# Substitutions in a minibinder against a Lon N-terminal domain-containing protein

The target is a Lon N-terminal domain-containing protein from Bacteroidota.

Target sequence: MSELIKIPMFPLSIFPMPGELVPLHIFEPRYKQLLQEAETKDIGFGIYFNHPLNETKFGSWVKLESVIKRYPGGESDIIVKCLDLFTMSSLSKTFRDKLYPGGEVQMMEVRFEPVTQIALLEKYNAFAQFMNMKSTALPNVWQVANDLNLDFASRLKLVSLDEAKRLIYLSSQLSYQLELLQHAEKSKDVFHLN

Starting binder sequence: MTKDELAEKLARIVEERSKDEPGEATREEYAEAFREYLDEGYLVALASIFESGYPDSERFLPHIKRILLMHILRLRRRRRR

In silico complex, binder last:
Amino acid sequence: MSELIKIPMFPLSIFPMPGELVPLHIFEPRYKQLLQEAETKDIGFGIYFNHPLNETKFGSWVKLESVIKRYPGGESDIIVKCLDLFTMSSLSKTFRDKLYPGGEVQMMEVRFEPVTQIALLEKYNAFAQFMNMKSTALPNVWQVANDLNLDFASRLKLVSLDEAKRLIYLSSQLSYQLELLQHAEKSKDVFHLN
Amino acid sequence: MTKDELAEKLARIVEERSKDEPGEATREEYAEAFREYLDEGYLVALASIFESGYPDSERFLPHIKRILLMHILRLRRRRRR
């Protein structure tokens, strides 16, 4: 069991998965302060997934990847990268003496080891081929999840599962999405007649 | 720039950069998906990424199209009228 730590927090209505790059538009003074500190101090921060379905209080630990554009008014367009996940036990209005929130979290310490299960790899390759995607030969579970572009409910489900059940779930999602895409392609030519 | 104008701009960029993939989705489908699925701040930042140059936009185009896929499929079903 990892101990609780206090981190900077940025509540948003998104749930980035490990490895995902996320564009953000930073305009509020409190989050301009957070950005300045992320630029100068190489700190990470939490994106807390503020959503009614998020009963477990999952979030994403991210770091600044790049600043794309700075505006005359002090706003910025940035990319952050999700590096880990956490569960949040408490949220504070301010982190120490800062303008932005803070939270107590337990880090999940997600792992990025390649998938070795052949059945999953075969389904992933079939999905990638159908989608005409460039993919790695040995993806980890998060790369598979990111290529599936799961909705928020499915992301919450995936994260709540243990490692063995995640593989089963991803396999189901690959099959489901491939069937859905193939069915939608065929049913474009068939209408309901009443 | 309004969210509607931003969504239209992004849809044009996605359509132009996806012309090697005919029949996947129309510009109108992309614009509707951008408006309905993503907030304005995300669209602002995404537009900046596409305008920033080659490396950043290459990383995001296929990712964005996959994010919007389920909604585009819903739009196609609604268009049976």
């Amino acid at each position: 069991m990892s101990e609780l730590i206090k981190i900077p927090m940025f509540p948003l209505s998104i749930f980035p998965m490990p490895g995902e790059l996320v564009p953000l538009h930073i305009f509020e003074p409190r989050y301009k302060q957070l950005l300045q500190e992320a630029e100068t101090k190489d700190i990470g921060f939490g994106i807390y997934f503020n959503h009614p379905l998020n009963e477990t209080k999952f979030g994403s630990w991210v770091k600044l990847e790049s600043v794309i554009k700075r505006y005359p008014g002090g706003e910025s367009d940035i990319i952050v990268k999700c590096l880990d996940l956490f569960t949040m036990s408490s949220l504070s209005k301010t982190f120490r003496d800062k303008l932005y929130p803070g939270g107590e979290v337990q880090m999940m310490e997600v792992r990025f080891e390649p998938v070795t299960q052949i059945a999953l790899l075969e389904k992933y390759n079939a999905f990638a081929q159908f989608m005409n995607m460039k993919s790695t030969a040995l993806p980890n579970v998060w790369q598979v999840a990111n290529d599936l572009n799961l909705d928020f409910a499915s992301r919450l489900k995936l994260v709540s599962l243990d490692e063995a059940k995640r593989l089963i779930y991803l396999s189901s999602q690959l099959s489901y999405q491939l069937e859905l895409l193939q069915h939608a392609e065929k049913s474009k030519d068939v209408f309901h007649l009443n | 720039m309004t969210k509607d104008e931003l969504a239209e701009k992004l849809a044009r960029i996605v359509e132009e950069r996806s012309k090697d993939e005919p029949g996947e989705a129309t510009r109108e489908e992309y614009a509707e998906a951008f408006r309905e699925y993503l907030d304005e701040g995300y669209l602002v930042a995404l537009a900046s990424i596409f305008e920033s140059g080659y490396p950043d936009s290459e990383r995001f185009l296929p990712h964005i199209k996959r994010i919007l896929l389920m909604h585009i499929l819903r739009l196609r079903r609604r268009r049976r009228r």

Every structure and binding effect described here is computed, not measured.

## A45W and I49T

In the binder's third helix, A45 packs against the target's P23, L24 and D77, and I49 against its P23, I68 and I79. Do A45W and I49T together compromise predicted binding?

Yes, severely, and the starting binder remains the working design. The variant cannot be placed reliably on the target. Tryptophan may overcrowd the alanine's site, and threonine offers less nonpolar surface than isoleucine, but their effects cannot be separated.

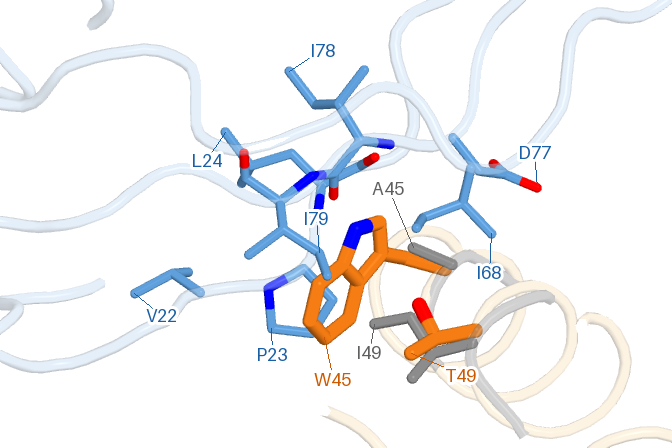
A45W and I49T, laid onto the earlier design's pose near target P23, L24, I68, D77 and I79, with old side chains gray, new ones orange and target residues blue. Only one of the repeated predictions is pictured each time, with dashes for its possible hydrogen bonds; the description keeps to bonds found in a majority of the models.

## Y37Q and D39M

Neither Y37, in the binder's second helix, nor D39, in the following loop, touches the target consistently. Is the Y37Q and D39M variant predicted to strengthen or weaken binding?

It is predicted to strengthen it, and becomes the working design. Q37 makes no steady contact, while M39 packs against target I14, although binder R66 loses its salt bridge to target D147. Replacing a charge with a nonpolar side chain beside isoleucine plausibly helps, but Y37Q may contribute too.

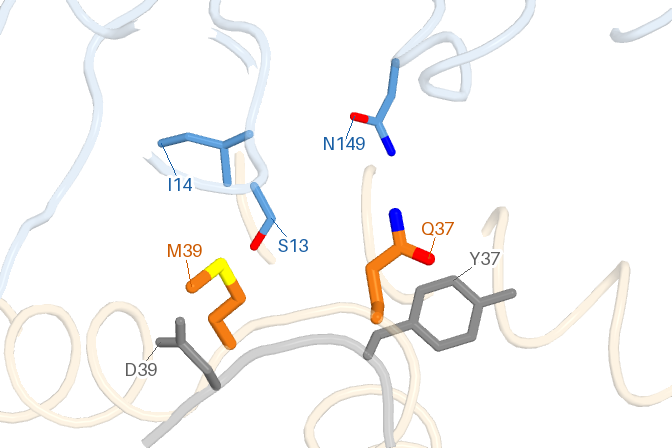
D39M and Y37Q with target S13, I14 and N149.

## I49L and M70L

Binder I49 rests on target P23, I68 and I79, while M70, in the fourth helix, rests on target Q177, L180 and L181. If I49L and M70L were the only differences from the working design, would predicted binding stay the same?

No, it would fall sharply, so the pair is dropped. L49 keeps only I68, and L70 only Q177. Leucine is nonpolar like both originals, so the trouble is probably shape.

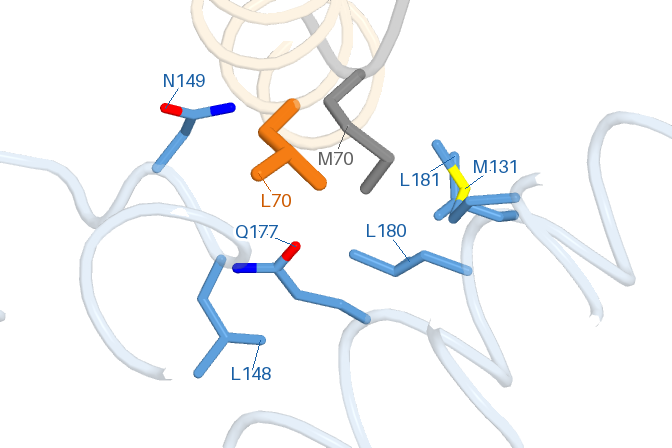
M70L with target Q177, L180 and L181.

## A45V and R80S

Binder A45 sits against target P23, L24 and D77, and R80, near the binder's end, grazes target S187. Would A45V with R80S make a stronger or weaker candidate?

Much weaker, by prediction, and it is set aside. No dependable binding pose emerges. Because R80 contributes so little contact, the likelier cause is that even valine is too bulky at 45.

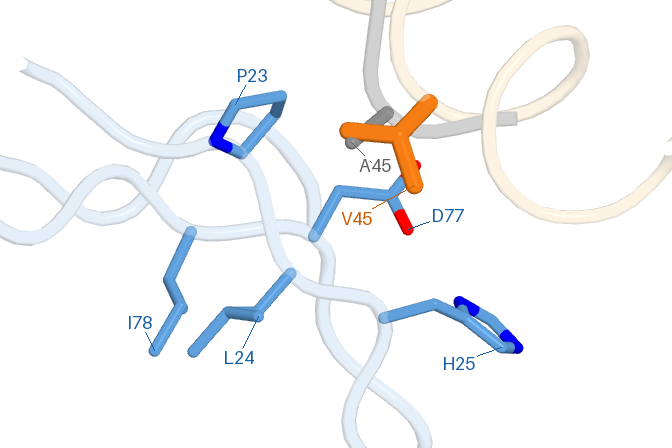
A45V with target P23, L24 and D77.

## D56E and R66K

The binder's loop residue D56 touches target I68, and its fourth-helix R66 lies against target M131 and M133. What verdict describes the predicted binding change from D56E and R66K?

None. E56 has no steady contact, while K66 leaves the methionines for target L193 and a salt bridge with D147. Both substitutions preserve charge, and the gains and losses may cancel. The working design stays.

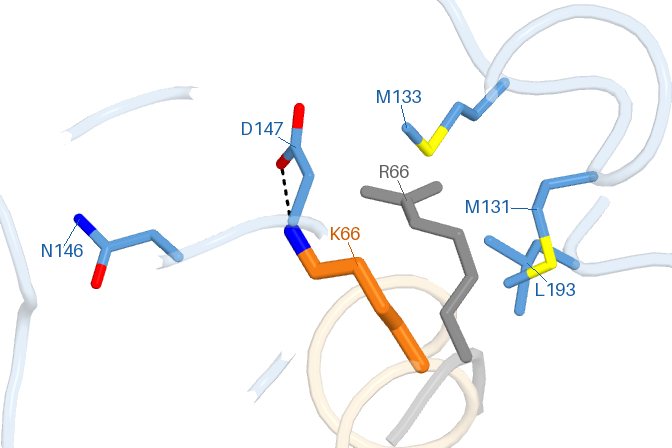
R66K with target M131, M133, D147 and L193.

## A45E and R80K

Binder A45 again starts against target P23, L24 and D77, with R80 just brushing S187. Is predicted binding compromised by A45E and R80K?

Yes, badly. The variant has no trustworthy pose and is discarded. Glutamate would bring bulk and a negative charge next to target D77. Every larger residue tried at 45 accompanies a steep decline, suggesting a tight site, although none is tested alone.

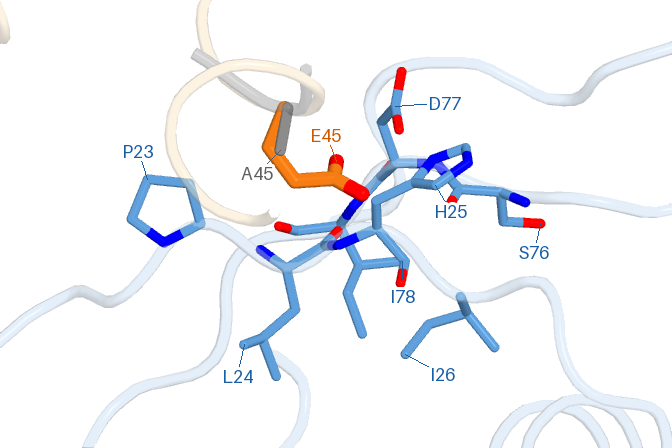
A45E, laid onto the earlier design's pose, with target P23, L24 and D77.

## G41S

G41, at the start of the binder's third helix, only skims target L24 and H25. Is G41S predicted to strengthen or weaken binding?

The prediction is stronger binding, and S41 joins the working design. It hydrogen-bonds to the backbone of target H25, including through its own backbone, while binder D56 loses contact with target I68. A small polar residue seems well suited to the exposed backbone of this target strand.

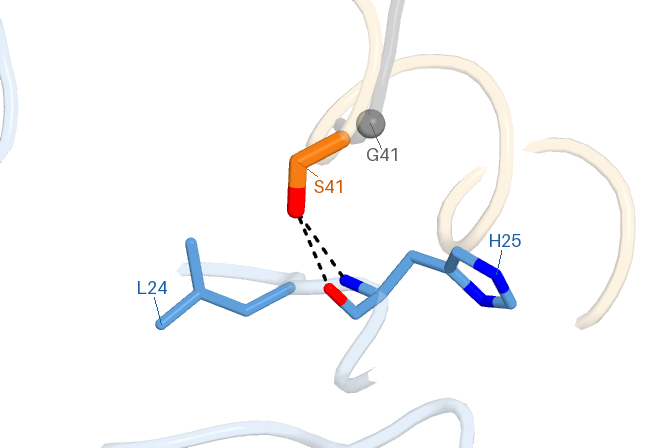
G41S with target L24 and H25.

## M70L

Binder M70 packs against Q177, L180 and L181 on a target helix. With M70L as the only difference, would predicted binding remain the same?

Yes, roughly, so methionine is retained. L70 holds Q177 and L180 but not L181. Elsewhere, binder P22 gains a backbone hydrogen bond to target K188, and several contacts with target F191 disappear. The tolerance for leucine here points to I49L as the likelier culprit in their earlier pairing.

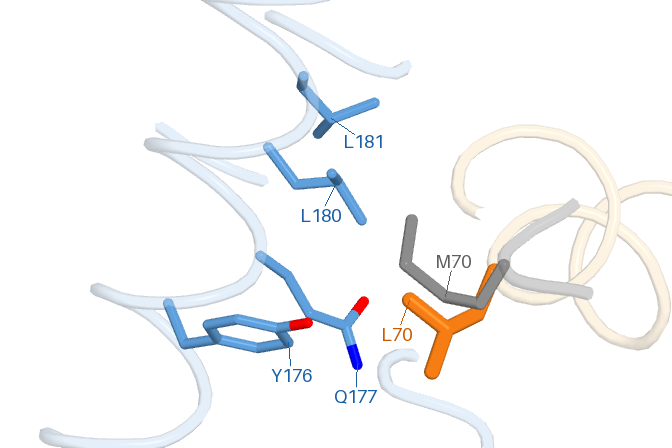
M70L with target Y176, Q177, L180 and L181.

## Y54H and M70L

The binder's loop residue Y54 has no steady target contact, while M70 meets target Q177, L180 and L181. Is the Y54H and M70L variant a stronger or weaker candidate?

Far weaker, the prediction says, and it is not kept. H54 touches target I68, and L70 keeps Q177 and L181. Binder S41 loses its backbone-to-backbone bond with target H25, and binder R76 comes near the like-charged target K188. Since M70L alone is neutral, Y54H or the combination is implicated, perhaps by shifting how the binder sits.

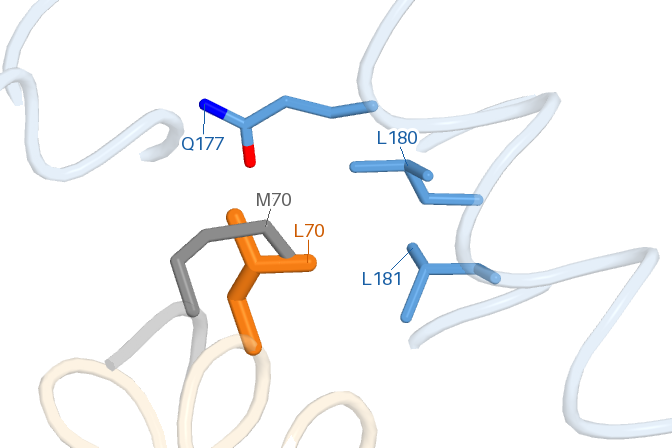
M70L with target Q177, L180 and L181.

## G23D and F60W

Binder G23, in a loop, lightly touches the target's stretch from K188 to F191, and F60, in the fourth helix, packs against target P23 and I79. What is the predicted consequence of G23D and F60W?

Improvement. Both enter the working design. D23 makes no steady contact, whereas W60 covers target L21 as well as P23 and I79, though binder I49 loses I79. The larger ring probably fills this nonpolar patch better, but G23D could share the credit.

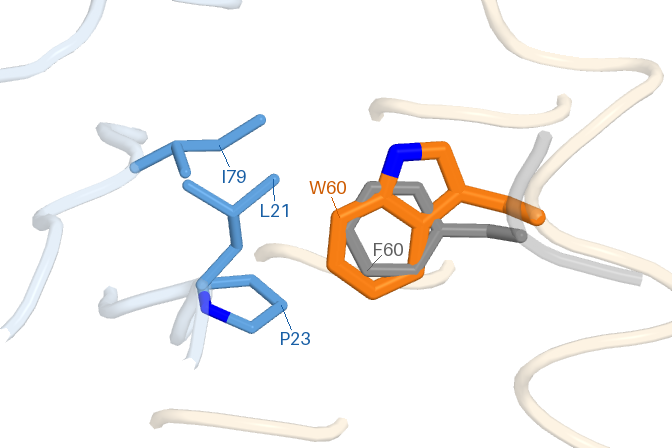
F60W with target L21, P23 and I79.

## M70L and R77A

In the binder's fourth helix, M70 contacts target Q177, L180 and L181, and R77 also leans on L180. Do M70L and R77A compromise predicted binding?

No, it is essentially intact, and the working design is unchanged. L70 moves to target F127, M131 and L148, while A77 still touches L180. This region apparently allows alternative nonpolar packing and does not need a charge at 77.

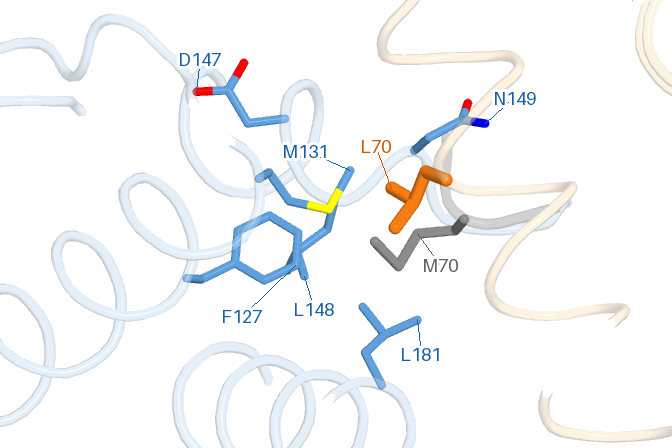
M70L, with the old binder laid onto the new pose, near target F127, M131 and L148.

## F34L and Y54H

F34, in the binder's second helix, has no steady target contact. Binder Y54 now hydrogen-bonds to target S66 and packs against I68 and I79. Are F34L and Y54H predicted to strengthen or weaken binding?

They are predicted to weaken it, and are left behind. L34 makes no steady contact either, and H54 keeps only I68. Histidine lacks tyrosine's reach and hydroxyl, which may matter here, though that would not explain the earlier decline, when Y54 had no steady contact. F34L might also disturb the binder's fold.

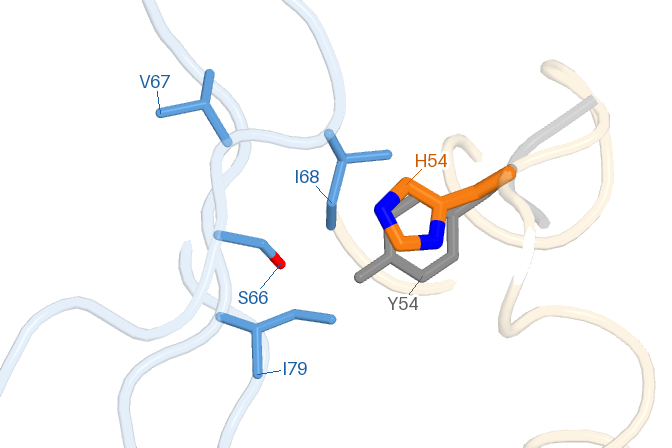
Y54H with target S66, I68 and I79.

## V44T

V44, in the binder's third helix, lies against target H25. If V44T were the only change, would predicted binding stay the same?

Yes, about the same, and valine stays. T44 still packs against H25. Threonine has nearly valine's shape, which seems to be enough here.

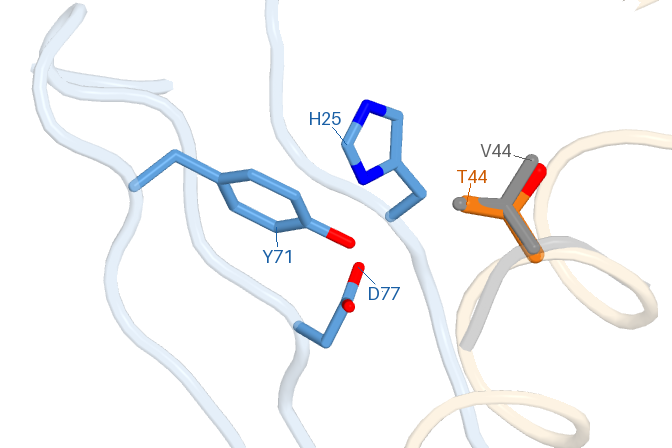
V44T with target H25, Y71 and D77.

## S52T

S52, late in the binder's third helix, is marginally in contact with target I68. Would S52T give a stronger or weaker candidate?

Neither; it looks equivalent in prediction and is not adopted. T52 remains just as peripheral, so its extra methyl presumably has little to pack against.

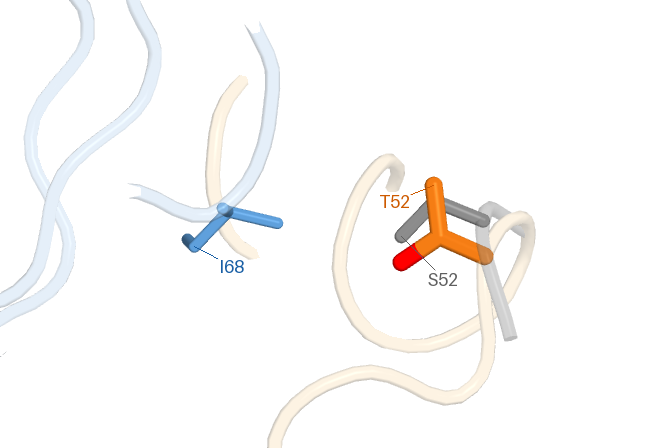
S52T with target I68.

## Y30Q and I49M

Y30, in the binder's second helix, grazes target F191, and binder I49 packs against target P23 and I68. Which word sums up the predicted effect of Y30Q and I49M?

Decline, and a large one. The variant finds no reliable pose and is rejected. With threonine, leucine and methionine all accompanying steep losses, position 49 may need isoleucine's particular shape, although losing Y30 could also unsettle the binder.

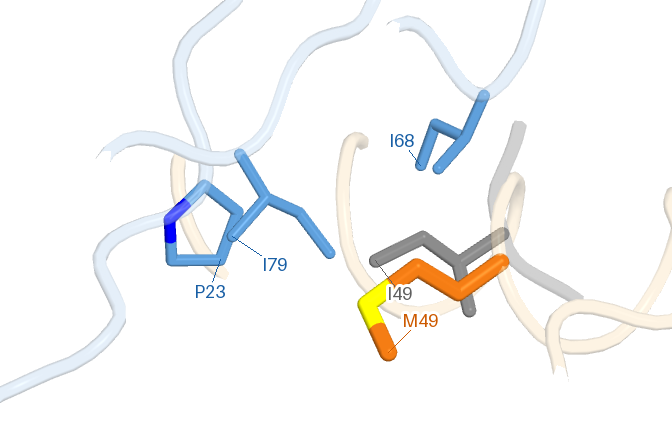
I49M with target P23, I68 and I79.

## V44T and L69R

Binder V44 touches target H25, and L69, in the fourth helix, packs against target M131, L181 and F191. Does combining V44T and L69R compromise predicted binding?

No, it holds about level, and the working design stands. T44 keeps H25, and R69 keeps M131 and L181 but loses F191. Arginine's long hydrocarbon stem may partly stand in for leucine.

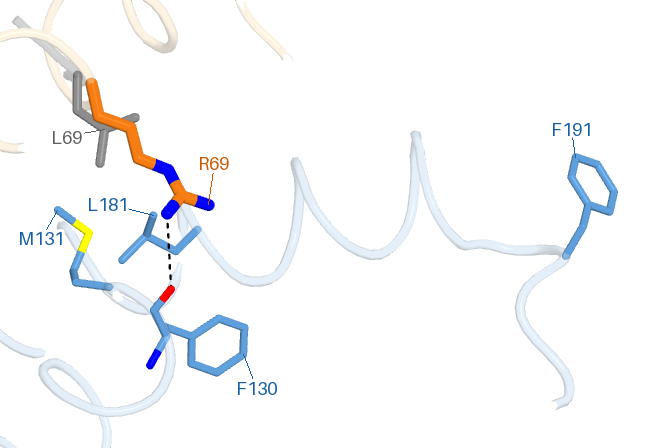
L69R with target F130, M131, L181 and F191.

## V44T and M70L

Binder V44 rests on target H25, and M70 on target Q177, L180 and L181. Is the V44T and M70L variant predicted to bind more strongly or more weakly?

Neither; predicted binding hardly moves, and the pair is not carried forward. T44 retains H25, and L70 retains Q177 and L180. These conservative substitutions appear as tolerable together as apart.

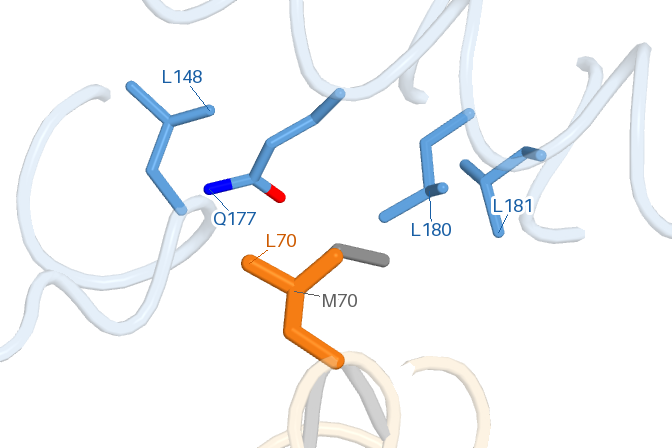
M70L with target L148, Q177, L180 and L181.

## L69R

Binder L69 meets the target's nonpolar M131, L181 and F191. Were L69R the sole difference, would predicted binding remain the same?

Yes, approximately, so leucine stays. R69 packs against M131 and hydrogen-bonds to the backbone of target F130, while binder I67 gains a backbone hydrogen bond to target N149. New polar contacts may offset the lost packing.

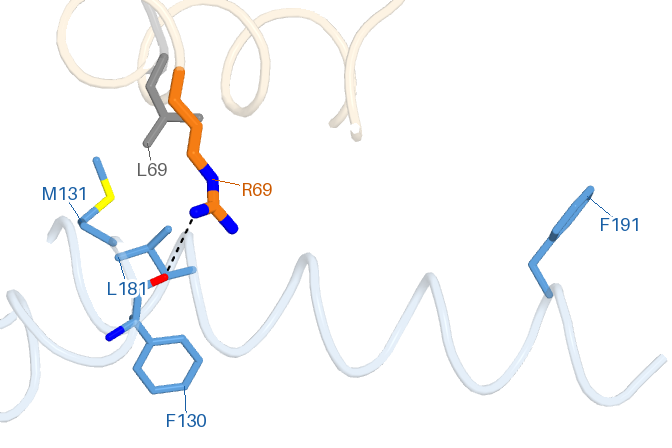
L69R with target F130, M131, L181 and F191.

## What does this target want from a binder?

The best design overall carries G23D, Y37Q, D39M, G41S and F60W. It has a confidently modelled interface and is predicted to bind far better than the starting binder.

Final binder sequence: MTKDELAEKLARIVEERSKDEPDEATREEYAEAFREQLMESYLVALASIFESGYPDSERWLPHIKRILLMHILRLRRRRRR

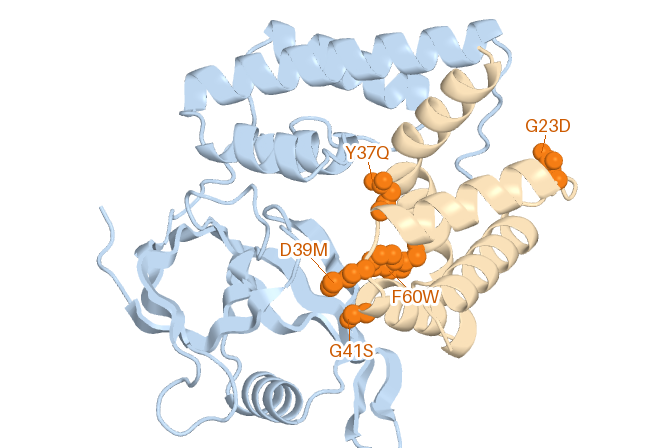
The final complex, with the target pale blue, the binder pale orange and side chains that differ from the start as orange spheres.

The predictions favor close packing on the target's strands around P23, I68, D77 and I79. On the binder, that means a small alanine at 45, isoleucine at 49, tyrosine at 54 and a large aromatic at 60. Serines supply hydrogen bonds, from 41 to the target's H25 backbone and from 48 to its Y71 and D77. A nonpolar methionine at 39 covers target L12 and I14. Of the favored substitutions, only G41S is shown to help by itself.

The binder's fourth helix also packs against the target's M131, L180, L181 and F191, mainly through L69, M70, I72 and L73. This side seems more forgiving: arginine at 69 or leucine at 70 is tolerated without predicted gain, as is threonine at 44 or 52 on the third helix.

The predictions argue against enlarging A45, reshaping I49 or putting histidine at 54, though each of those was tried only alongside another substitution.